Researcher: The target is a DUF1670 domain-containing protein from Methanomicrobiales, possibly a single domain of it, and the binder is a nanobody.

Target sequence: MHATLATTLRNRYSAGLPQARTTIYAGSPVNYRSFPMIMTPPIKEDQLAEILLRSDGVLTRARMINASLRLLGINCSELDTLAGAGSVQLASVQEMSRSKNRSDLRTALTRFRMTVMTLRDAYRDILVREDLPGETAQGVLSVAQSLDVTAVKAAIA

Starting nanobody: QVQLVESGGGLVQAGDSLRLSCAASGRISSNDAMGWFRQALGKEREFVAVIYIGSDVTYYTDSVKGRFTISRDNAKNTVYLQMNSLKPEDTAVYYCARSGSRRLRSGIYSSSYDYWGQGTQVTVSS

Folding the sequences together gives this model.
Amino acid sequence: MHATLATTLRNRYSAGLPQARTTIYAGSPVNYRSFPMIMTPPIKEDQLAEILLRSDGVLTRARMINASLRLLGINCSELDTLAGAGSVQLASVQEMSRSKNRSDLRTALTRFRMTVMTLRDAYRDILVREDLPGETAQGVLSVAQSLDVTAVKAAIA
Amino acid sequence: QVQLVESGGGLVQAGDSLRLSCAASGRISSNDAMGWFRQALGKEREFVAVIYIGSDVTYYTDSVKGRFTISRDNAKNTVYLQMNSLKPEDTAVYYCARSGSRRLRSGIYSSSYDYWGQGTQVTVSS
Repeated sequence: MHATLATTLRNRYSAGLPQARTTIYAGSPVNYRSFPMIMTPPIKEDQLAEILLRSDGVLTRARMINASLRLLGINCSELDTLAGAGSVQLASVQEMSRSKNRSDLRTALTRFRMTVMTLRDAYRDILVREDLPGETAQGVLSVAQSLDVTAVKAAIA
Repeated sequence: QVQLVESGGGLVQAGDSLRLSCAASGRISSNDAMGWFRQALGKEREFVAVIYIGSDVTYYTDSVKGRFTISRDNAKNTVYLQMNSLKPEDTAVYYCARSGSRRLRSGIYSSSYDYWGQGTQVTVSS
């Protein structure tokens, strides 16, 4: 899944996107940069591939930490739903990468970013509410930090 | 500043449908969650459903999965709870809730929500 998804997207994204002239080059106007991050410049091919690979890995780790939390008796139903939604939305990002309409791709990325942020915050809530063993607490914190990085990268892509 | 007003409750028979509405008077941010909770007589308030506004992700308590659908009208500050195949066990006062400007925590806990409506009674007879 992981490698196949990234390879497929890179191929289709390259084939379906206009040349570099649709990419906002370094030094974009201040107004563009001061506009909300949701209105970012066109996404470069290598940045999108990196986001897809990293995001899939983080969601896999999230599902693994959920298994550990379940062994401790913690209800992970909401966390599982958010992680699953993240995977579906990531697949939508891949599908929208074939679109010439960058608004569709940006919308898919925004939904994904918001899901990742919600999942991050749900893990942080568990760290506050639950008295976790040290190793499990470290795992939850690590996943939350990785989700935070993922959200930042999805916002600038 | 945020006001939430529920409507659409009533008395129905088992198997019937109802649609609850929650009109918000203030702006709803993409960082917000909107939830439905219910409280039956003599019981604690319990989570029913949540929609995370920016992601459109929804989540439901097990007893209503497949029967209830939470949705939002993007053109309005209104959230809906479509309740199908109603059972007597669904009888309760239903509350709409909204997370504030705070970072959202888990959406299944009432403590994650800063704003609450007054509630609307749903009664399902046999």

Where is the site?

Modeller: On the target's helices, around Ser77 to Gln89 and Arg111 to Arg129, met by the binder's CDR2 and CDR3 loops. Numbering is sequential along each chain, with no antibody scheme. Nothing here is measured: structures and binding effects are all computed. Each round mutates the best design so far and is compared with it.

Researcher: Is isoleucine 108 to leucine, in CDR3, deleterious to binding?

Modeller: Yes, severely so in the prediction. Ile108 rests against the target's Glu78, while the leucine variant has no reliable pose. The branching of the side chain may matter.

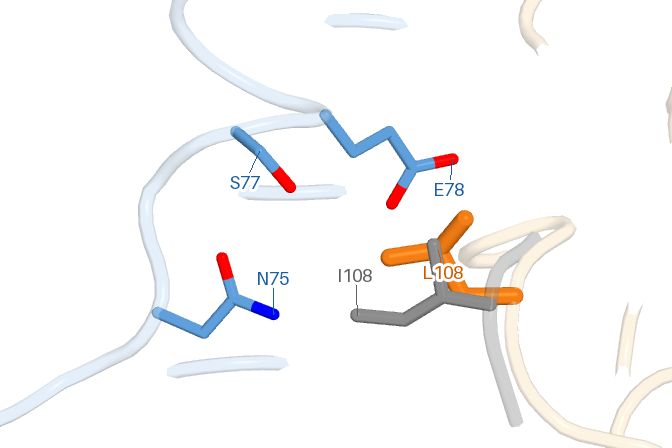
Isoleucine 108 to leucine by Ser77 and Glu78, with the old side chain gray, the new orange and target residues blue. These views use one predicted model apiece and draw its polar contacts as dashes; the text follows the consensus of the predictions, so the two can differ.

Researcher: Would leucine 104 to valine with tyrosine 109 to phenylalanine, both in CDR3, make binding worse or better?

Modeller: Much worse, as modelled. Leu104 grazes the target's Thr118 and Asp121, and Tyr109 lies against its Arg129. With one shortened and the other missing its hydroxyl, the binder cannot be placed with confidence. Either could be responsible.

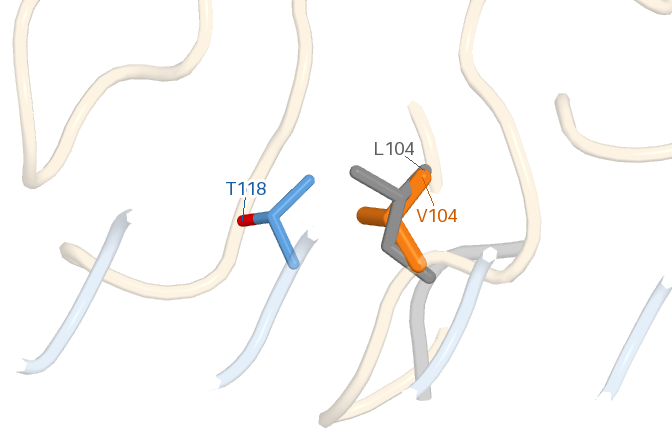
Leucine 104 to valine, overlaid on the earlier pose near the target's Thr118.

Researcher: Is arginine 103 to glutamate, in CDR3, bad news?

Modeller: No, it is predicted good news, and becomes the best design so far. Arg103 sits near the target's similarly charged Arg120, whereas Glu103 just brushes Tyr13 and Asp121. The binder shifts, and its Ser106 gains a backbone hydrogen bond to the target's Asp125. Relieving repulsion may help in this setting.

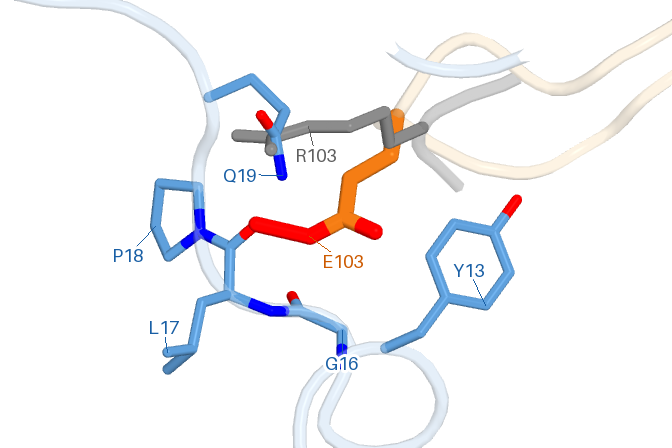
Arginine 103 to glutamate in the new pose, near the target's Tyr13 and Gly16 to Gln19.

Researcher: Briefly: glutamate 103 back to arginine, plus tyrosine 109 to isoleucine?

Modeller: They greatly impair predicted binding. No dependable pose remains. Losing the ring against the target's Arg129 may add to the cost of undoing the previous gain.

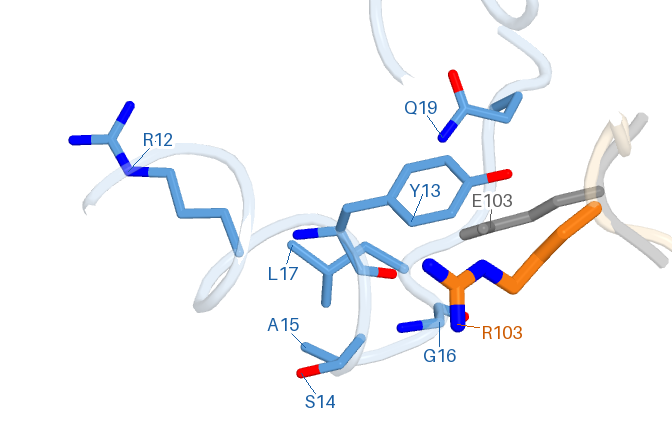
Glutamate 103 to arginine, overlaid on the earlier pose near the target's Arg12 to Leu17.

Researcher: Are leucine 104 to isoleucine and isoleucine 108 to leucine deleterious together?

Modeller: Yes, strongly, by prediction. Leu104 now packs against the target's Met117 and Thr118, with a backbone hydrogen bond to Asp121; Ile104 only skims Asp121. Leu108 still meets the target's Glu78, but the binder moves and its Ser106 leaves Ala122 and Asp125. The loop seems sensitive even to isomers.

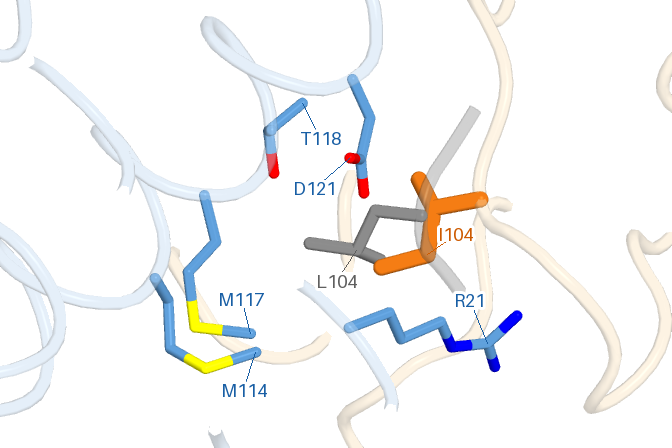
Leucine 104 to isoleucine near the target's Met117, Thr118 and Asp121.

Researcher: Would glutamate 103 to tyrosine with glycine 107 to histidine, in CDR3, be worse or better?

Modeller: Far worse, in the model. Tyr103 hardly reaches the target's Asp121, and His107, like the glycine, only brushes Glu78. The pose shifts, parting the binder's Leu104 from Thr118 and its Ser106 from Ala122. The added bulk may displace the loop.

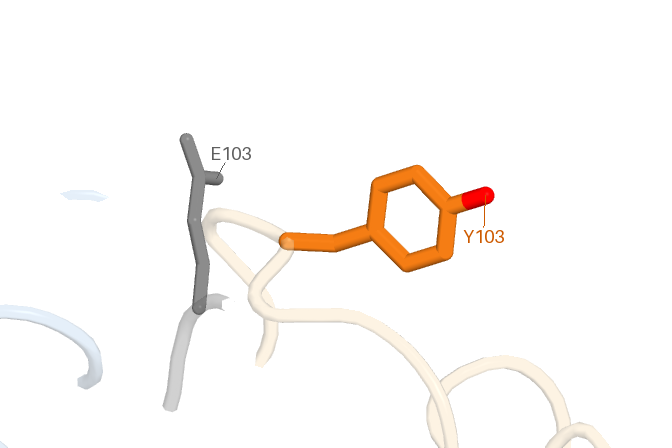
Glutamate 103 to tyrosine in the new pose, with no target residue close enough to draw.

Researcher: Is serine 106 to alanine with glycine 107 to tyrosine bad news?

Modeller: Yes, very bad for predicted binding. Ser106 hydrogen-bonds to the target's Glu78 and nestles against Ala122 and Asp125. Alanine lacks its hydroxyl and tyrosine may crowd the loop, but the variant's placement is too uncertain to tell.

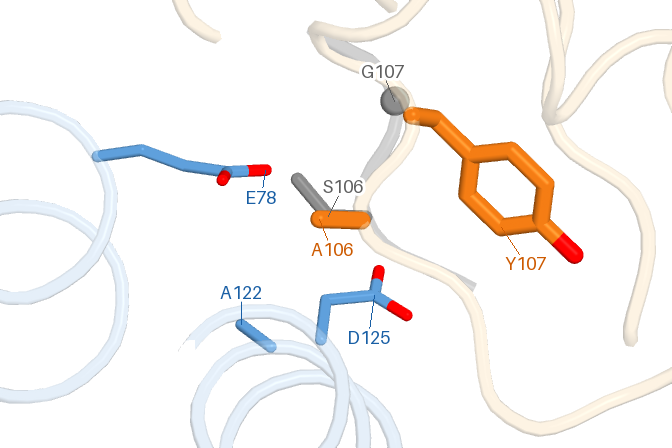
Serine 106 to alanine and glycine 107 to tyrosine, overlaid on the earlier pose by Glu78, Ala122 and Asp125.

Researcher: Briefly: tyrosine 59 to glutamate, in CDR2?

Modeller: It sharply impairs modelled binding. Tyr59 covers the target's Ser77, Glu78 and Thr81 and hydrogen-bonds to the Glu78 backbone. Glu59 instead pairs with the target's Arg111 in a different pose. An acid probably sits poorly beside Glu78.

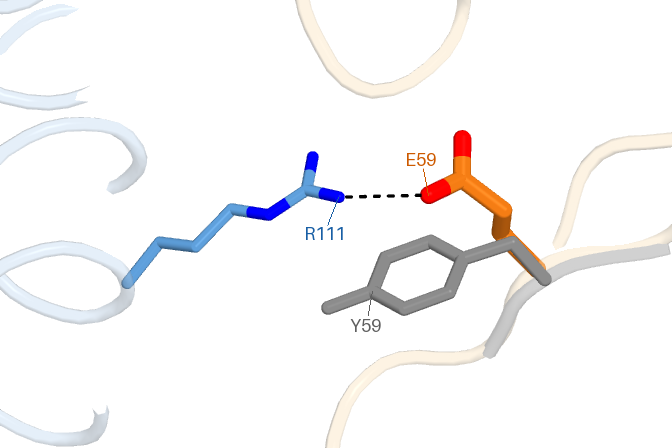
Tyrosine 59 to glutamate in the new pose, by the target's Arg111.

Researcher: Are serine 55 to alanine, in CDR2, and serine 111 to aspartate, in CDR3, deleterious?

Modeller: No, they are predicted to be highly advantageous, and both carry forward. Ala55 keeps the serine's backbone hydrogen bond to the target's Gln89 and its packing on Met114 and Thr115. The binder's Asp111 turns a hydrogen bond with Arg129 into a salt bridge. As the pose shifts, its Asp56 trades a salt bridge with the target's Arg111 for packing. Both substitutions suit their neighbours chemically, so the credit cannot be assigned.

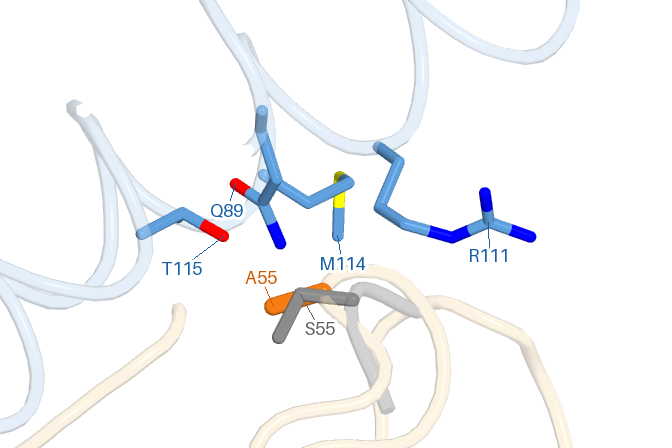
Serine 55 to alanine among the target's Gln89, Arg111, Met114 and Thr115.

Researcher: Would glycine 54 to valine, in CDR2, with tyrosine 109 to arginine be worse or better?

Modeller: Much worse, as computed. Gly54 lightly touches the target's Arg111 and Met114. Valine may crowd that spot, and the binder's Arg109 could repel Arg129, though no trustworthy pose confirms either.

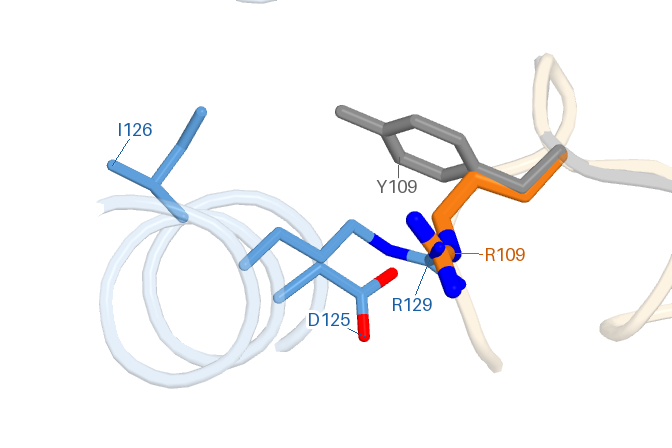
Tyrosine 109 to arginine, overlaid on the earlier pose near Asp125, Ile126 and Arg129.

Researcher: Is glutamate 103 to arginine with aspartate 111 to glutamate bad news?

Modeller: No, predicted good news, making this the best design so far. Glu103 now lies near the target's negative Asp121, while Arg103 grazes Asp125 and Val128. Glu111 gives up the salt bridge and merely brushes the target's Arg129. However, the binder's Asp56 regains its salt bridge, and its Leu104 moves from Thr118 onto Asp125 and Val128. Which charge suits position 103 seems to depend on the pose and accompanying mutations.

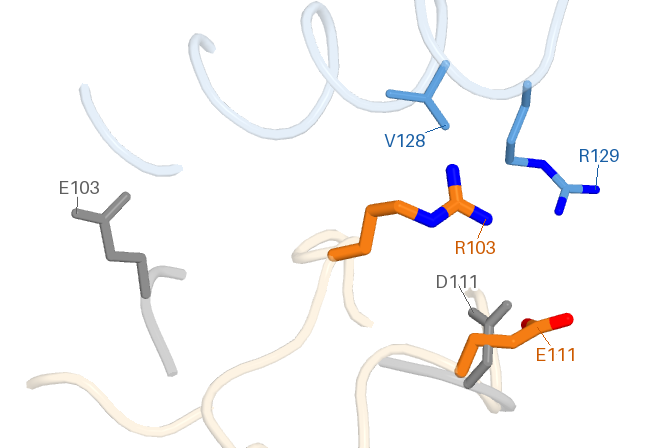
Glutamate 103 to arginine and aspartate 111 to glutamate in the new pose, near Val128 and Arg129.

Researcher: Briefly: aspartate 56 to asparagine, in CDR2, with tyrosine 59 to glutamate?

Modeller: They heavily impair predicted binding. Neutral Asn56 loses the target's Arg111 and finds no lasting partner. In a different pose, Glu59 leaves the Ser77 patch to pair with the target's Arg124, near Leu141 and the like-charged Asp148. Again, a new salt bridge does not make up for the losses.

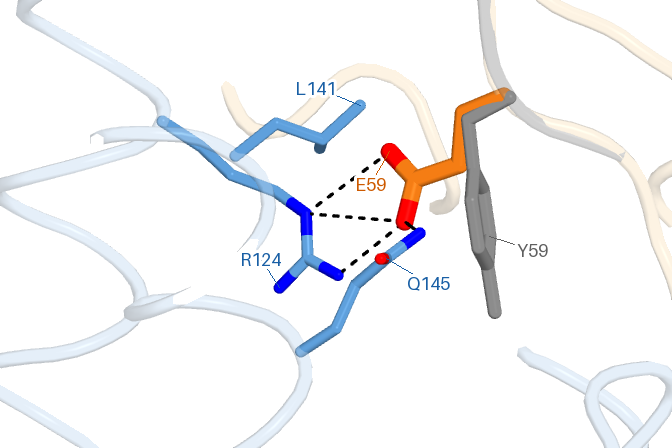
Tyrosine 59 to glutamate in the new pose, by the target's Arg124, Leu141 and Gln145.

Researcher: Is tyrosine 59 to phenylalanine deleterious?

Modeller: No, it is about neutral in the model, and tyrosine stays. Phe59 still covers the target's Ser77, Glu78 and Thr81. The tyrosine's hydrogen bonds go, as does the one from the binder's framework Lys65 to Ser77, suggesting the ring matters more than the hydroxyl.

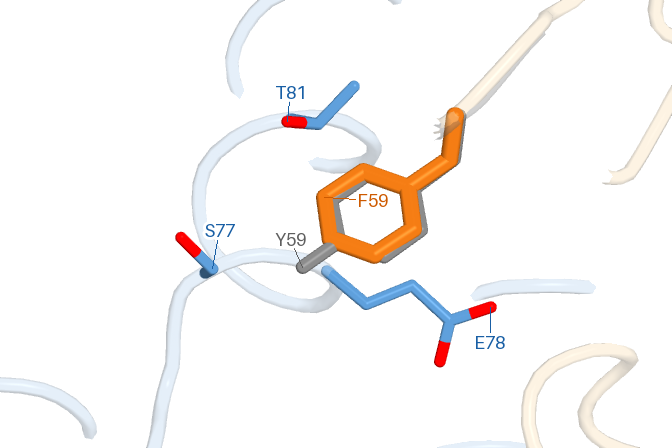
Tyrosine 59 to phenylalanine against the target's Ser77, Glu78 and Thr81.

Researcher: Would tyrosine 59 to lysine be worse or better?

Modeller: Far worse, by prediction. Lys59 keeps the packing and the hydrogen bond to the target's Ser77, though not the one to Glu78. The binder's Lys65 lets go, and CDR3 gains some contacts while losing others. That hardly explains so large a drop; perhaps a flexible chain cannot replace a flat ring.

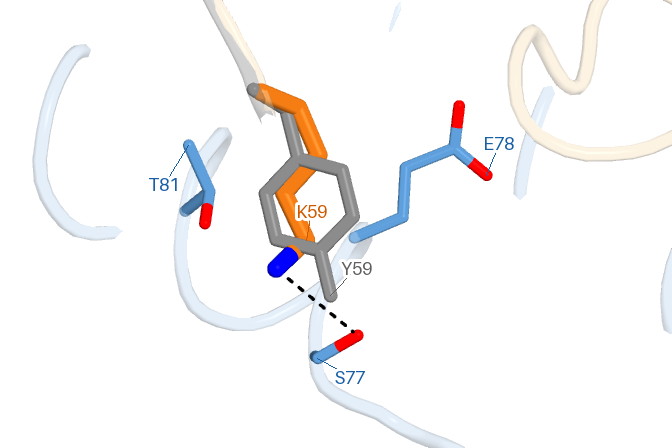
Tyrosine 59 to lysine in the new pose, by the target's Ser77, Glu78 and Thr81.

Researcher: Is glycine 54 to tyrosine bad news?

Modeller: Yes, very bad, as modelled. Tyr54 presses on the target's Met114, which glycine only grazes, but the binder shifts. Its Glu111 gains a salt bridge to Arg129, while its Leu104 loses Asp125, Val128 and Arg129. Position 54 probably has little room.

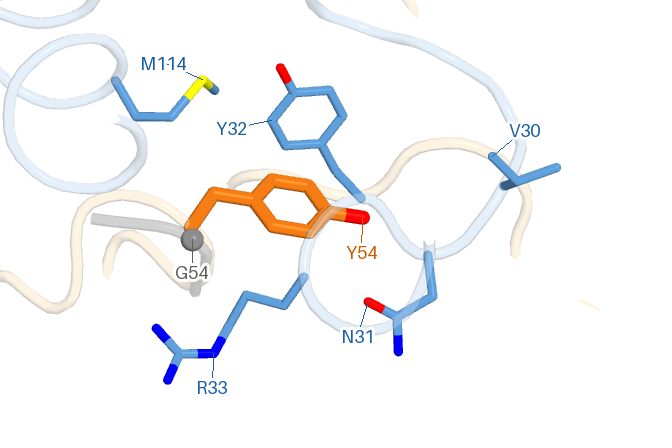
Glycine 54 to tyrosine in the new pose, near the target's Val30 to Arg33 and Met114.

Researcher: Briefly: aspartate 56 to tyrosine with serine 106 to threonine?

Modeller: They impair predicted binding. Tyr56 lies against the target's Arg111 but cannot form the salt bridge. Thr106 gives up the target's Glu78 and Ala122 for more contact with Asp125. Once more the binder's Glu111 pairs with Arg129 and its Leu104 loses its packing. Either mutation could be the cause.

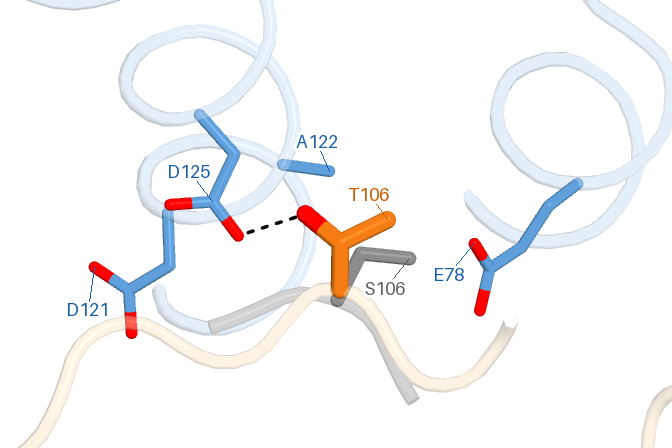
Serine 106 to threonine in the new pose, among Glu78, Asp121, Ala122 and Asp125.

Researcher: Is tyrosine 59 to arginine deleterious?

Modeller: Yes, severely, in the prediction. The ring on the target's Ser77, Glu78 and Thr81 is gone, and no convincing pose emerges. Even a charge opposite to Glu78 seems a poor substitute.

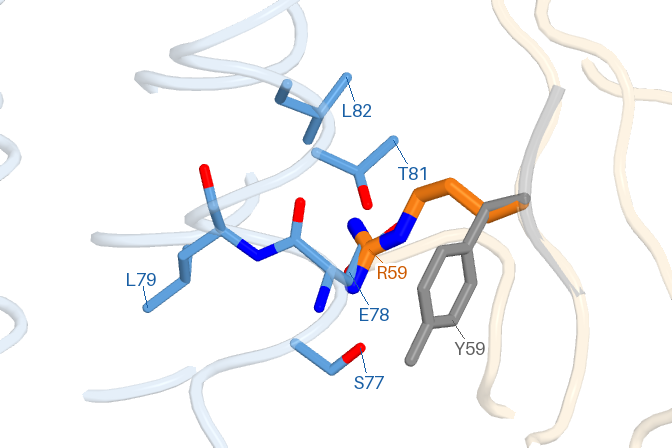
Tyrosine 59 to arginine, overlaid on the earlier pose by Ser77, Glu78 and Thr81.

Researcher: Which design is best overall?

Modeller: The one from round eleven, predicted to bind far better than the start, with a confidently modelled interface. Its net mutations are serine 55 to alanine and serine 111 to glutamate.

Final nanobody: QVQLVESGGGLVQAGDSLRLSCAASGRISSNDAMGWFRQALGKEREFVAVIYIGADVTYYTDSVKGRFTISRDNAKNTVYLQMNSLKPEDTAVYYCARSGSRRLRSGIYSESYDYWGQGTQVTVSS

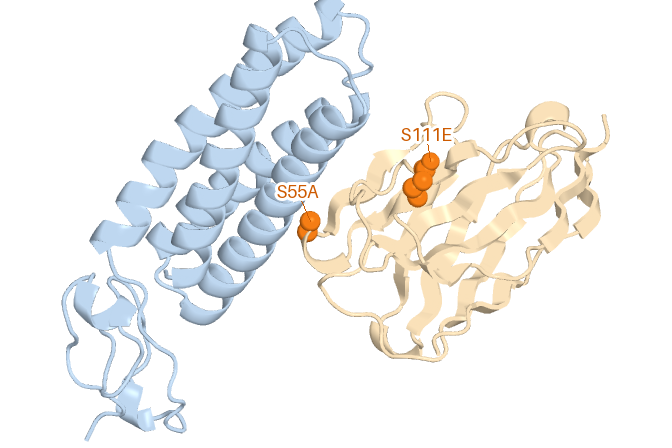
The final complex, target pale blue and binder pale orange, with side chains that differ from the start as orange spheres.

Researcher: What does this target want from a binder?

Modeller: In CDR2, the predictions favor an aromatic ring at 59 over the target's Ser77, Glu78 and Thr81, glycine at 54, a small residue at 55 by Met114 and Thr115, and aspartate at 56 facing the target's Arg111. The binder's Tyr52 and Val57, never varied, pack around Leu82.

In CDR3, they favor Leu104 and Tyr109 against the target's Asp125 and Arg129, Ser106 spanning Glu78 and Asp125, and Ile108 on Glu78. An acid at binder position 111 accompanies the later gains, while the preferred charge at 103 depends on context. Several of these preferences rest on paired mutations and are less certain. The predictions argue against charge at 59, bulk at 54 or 107, and even conservative swaps at 104, 108 or 109.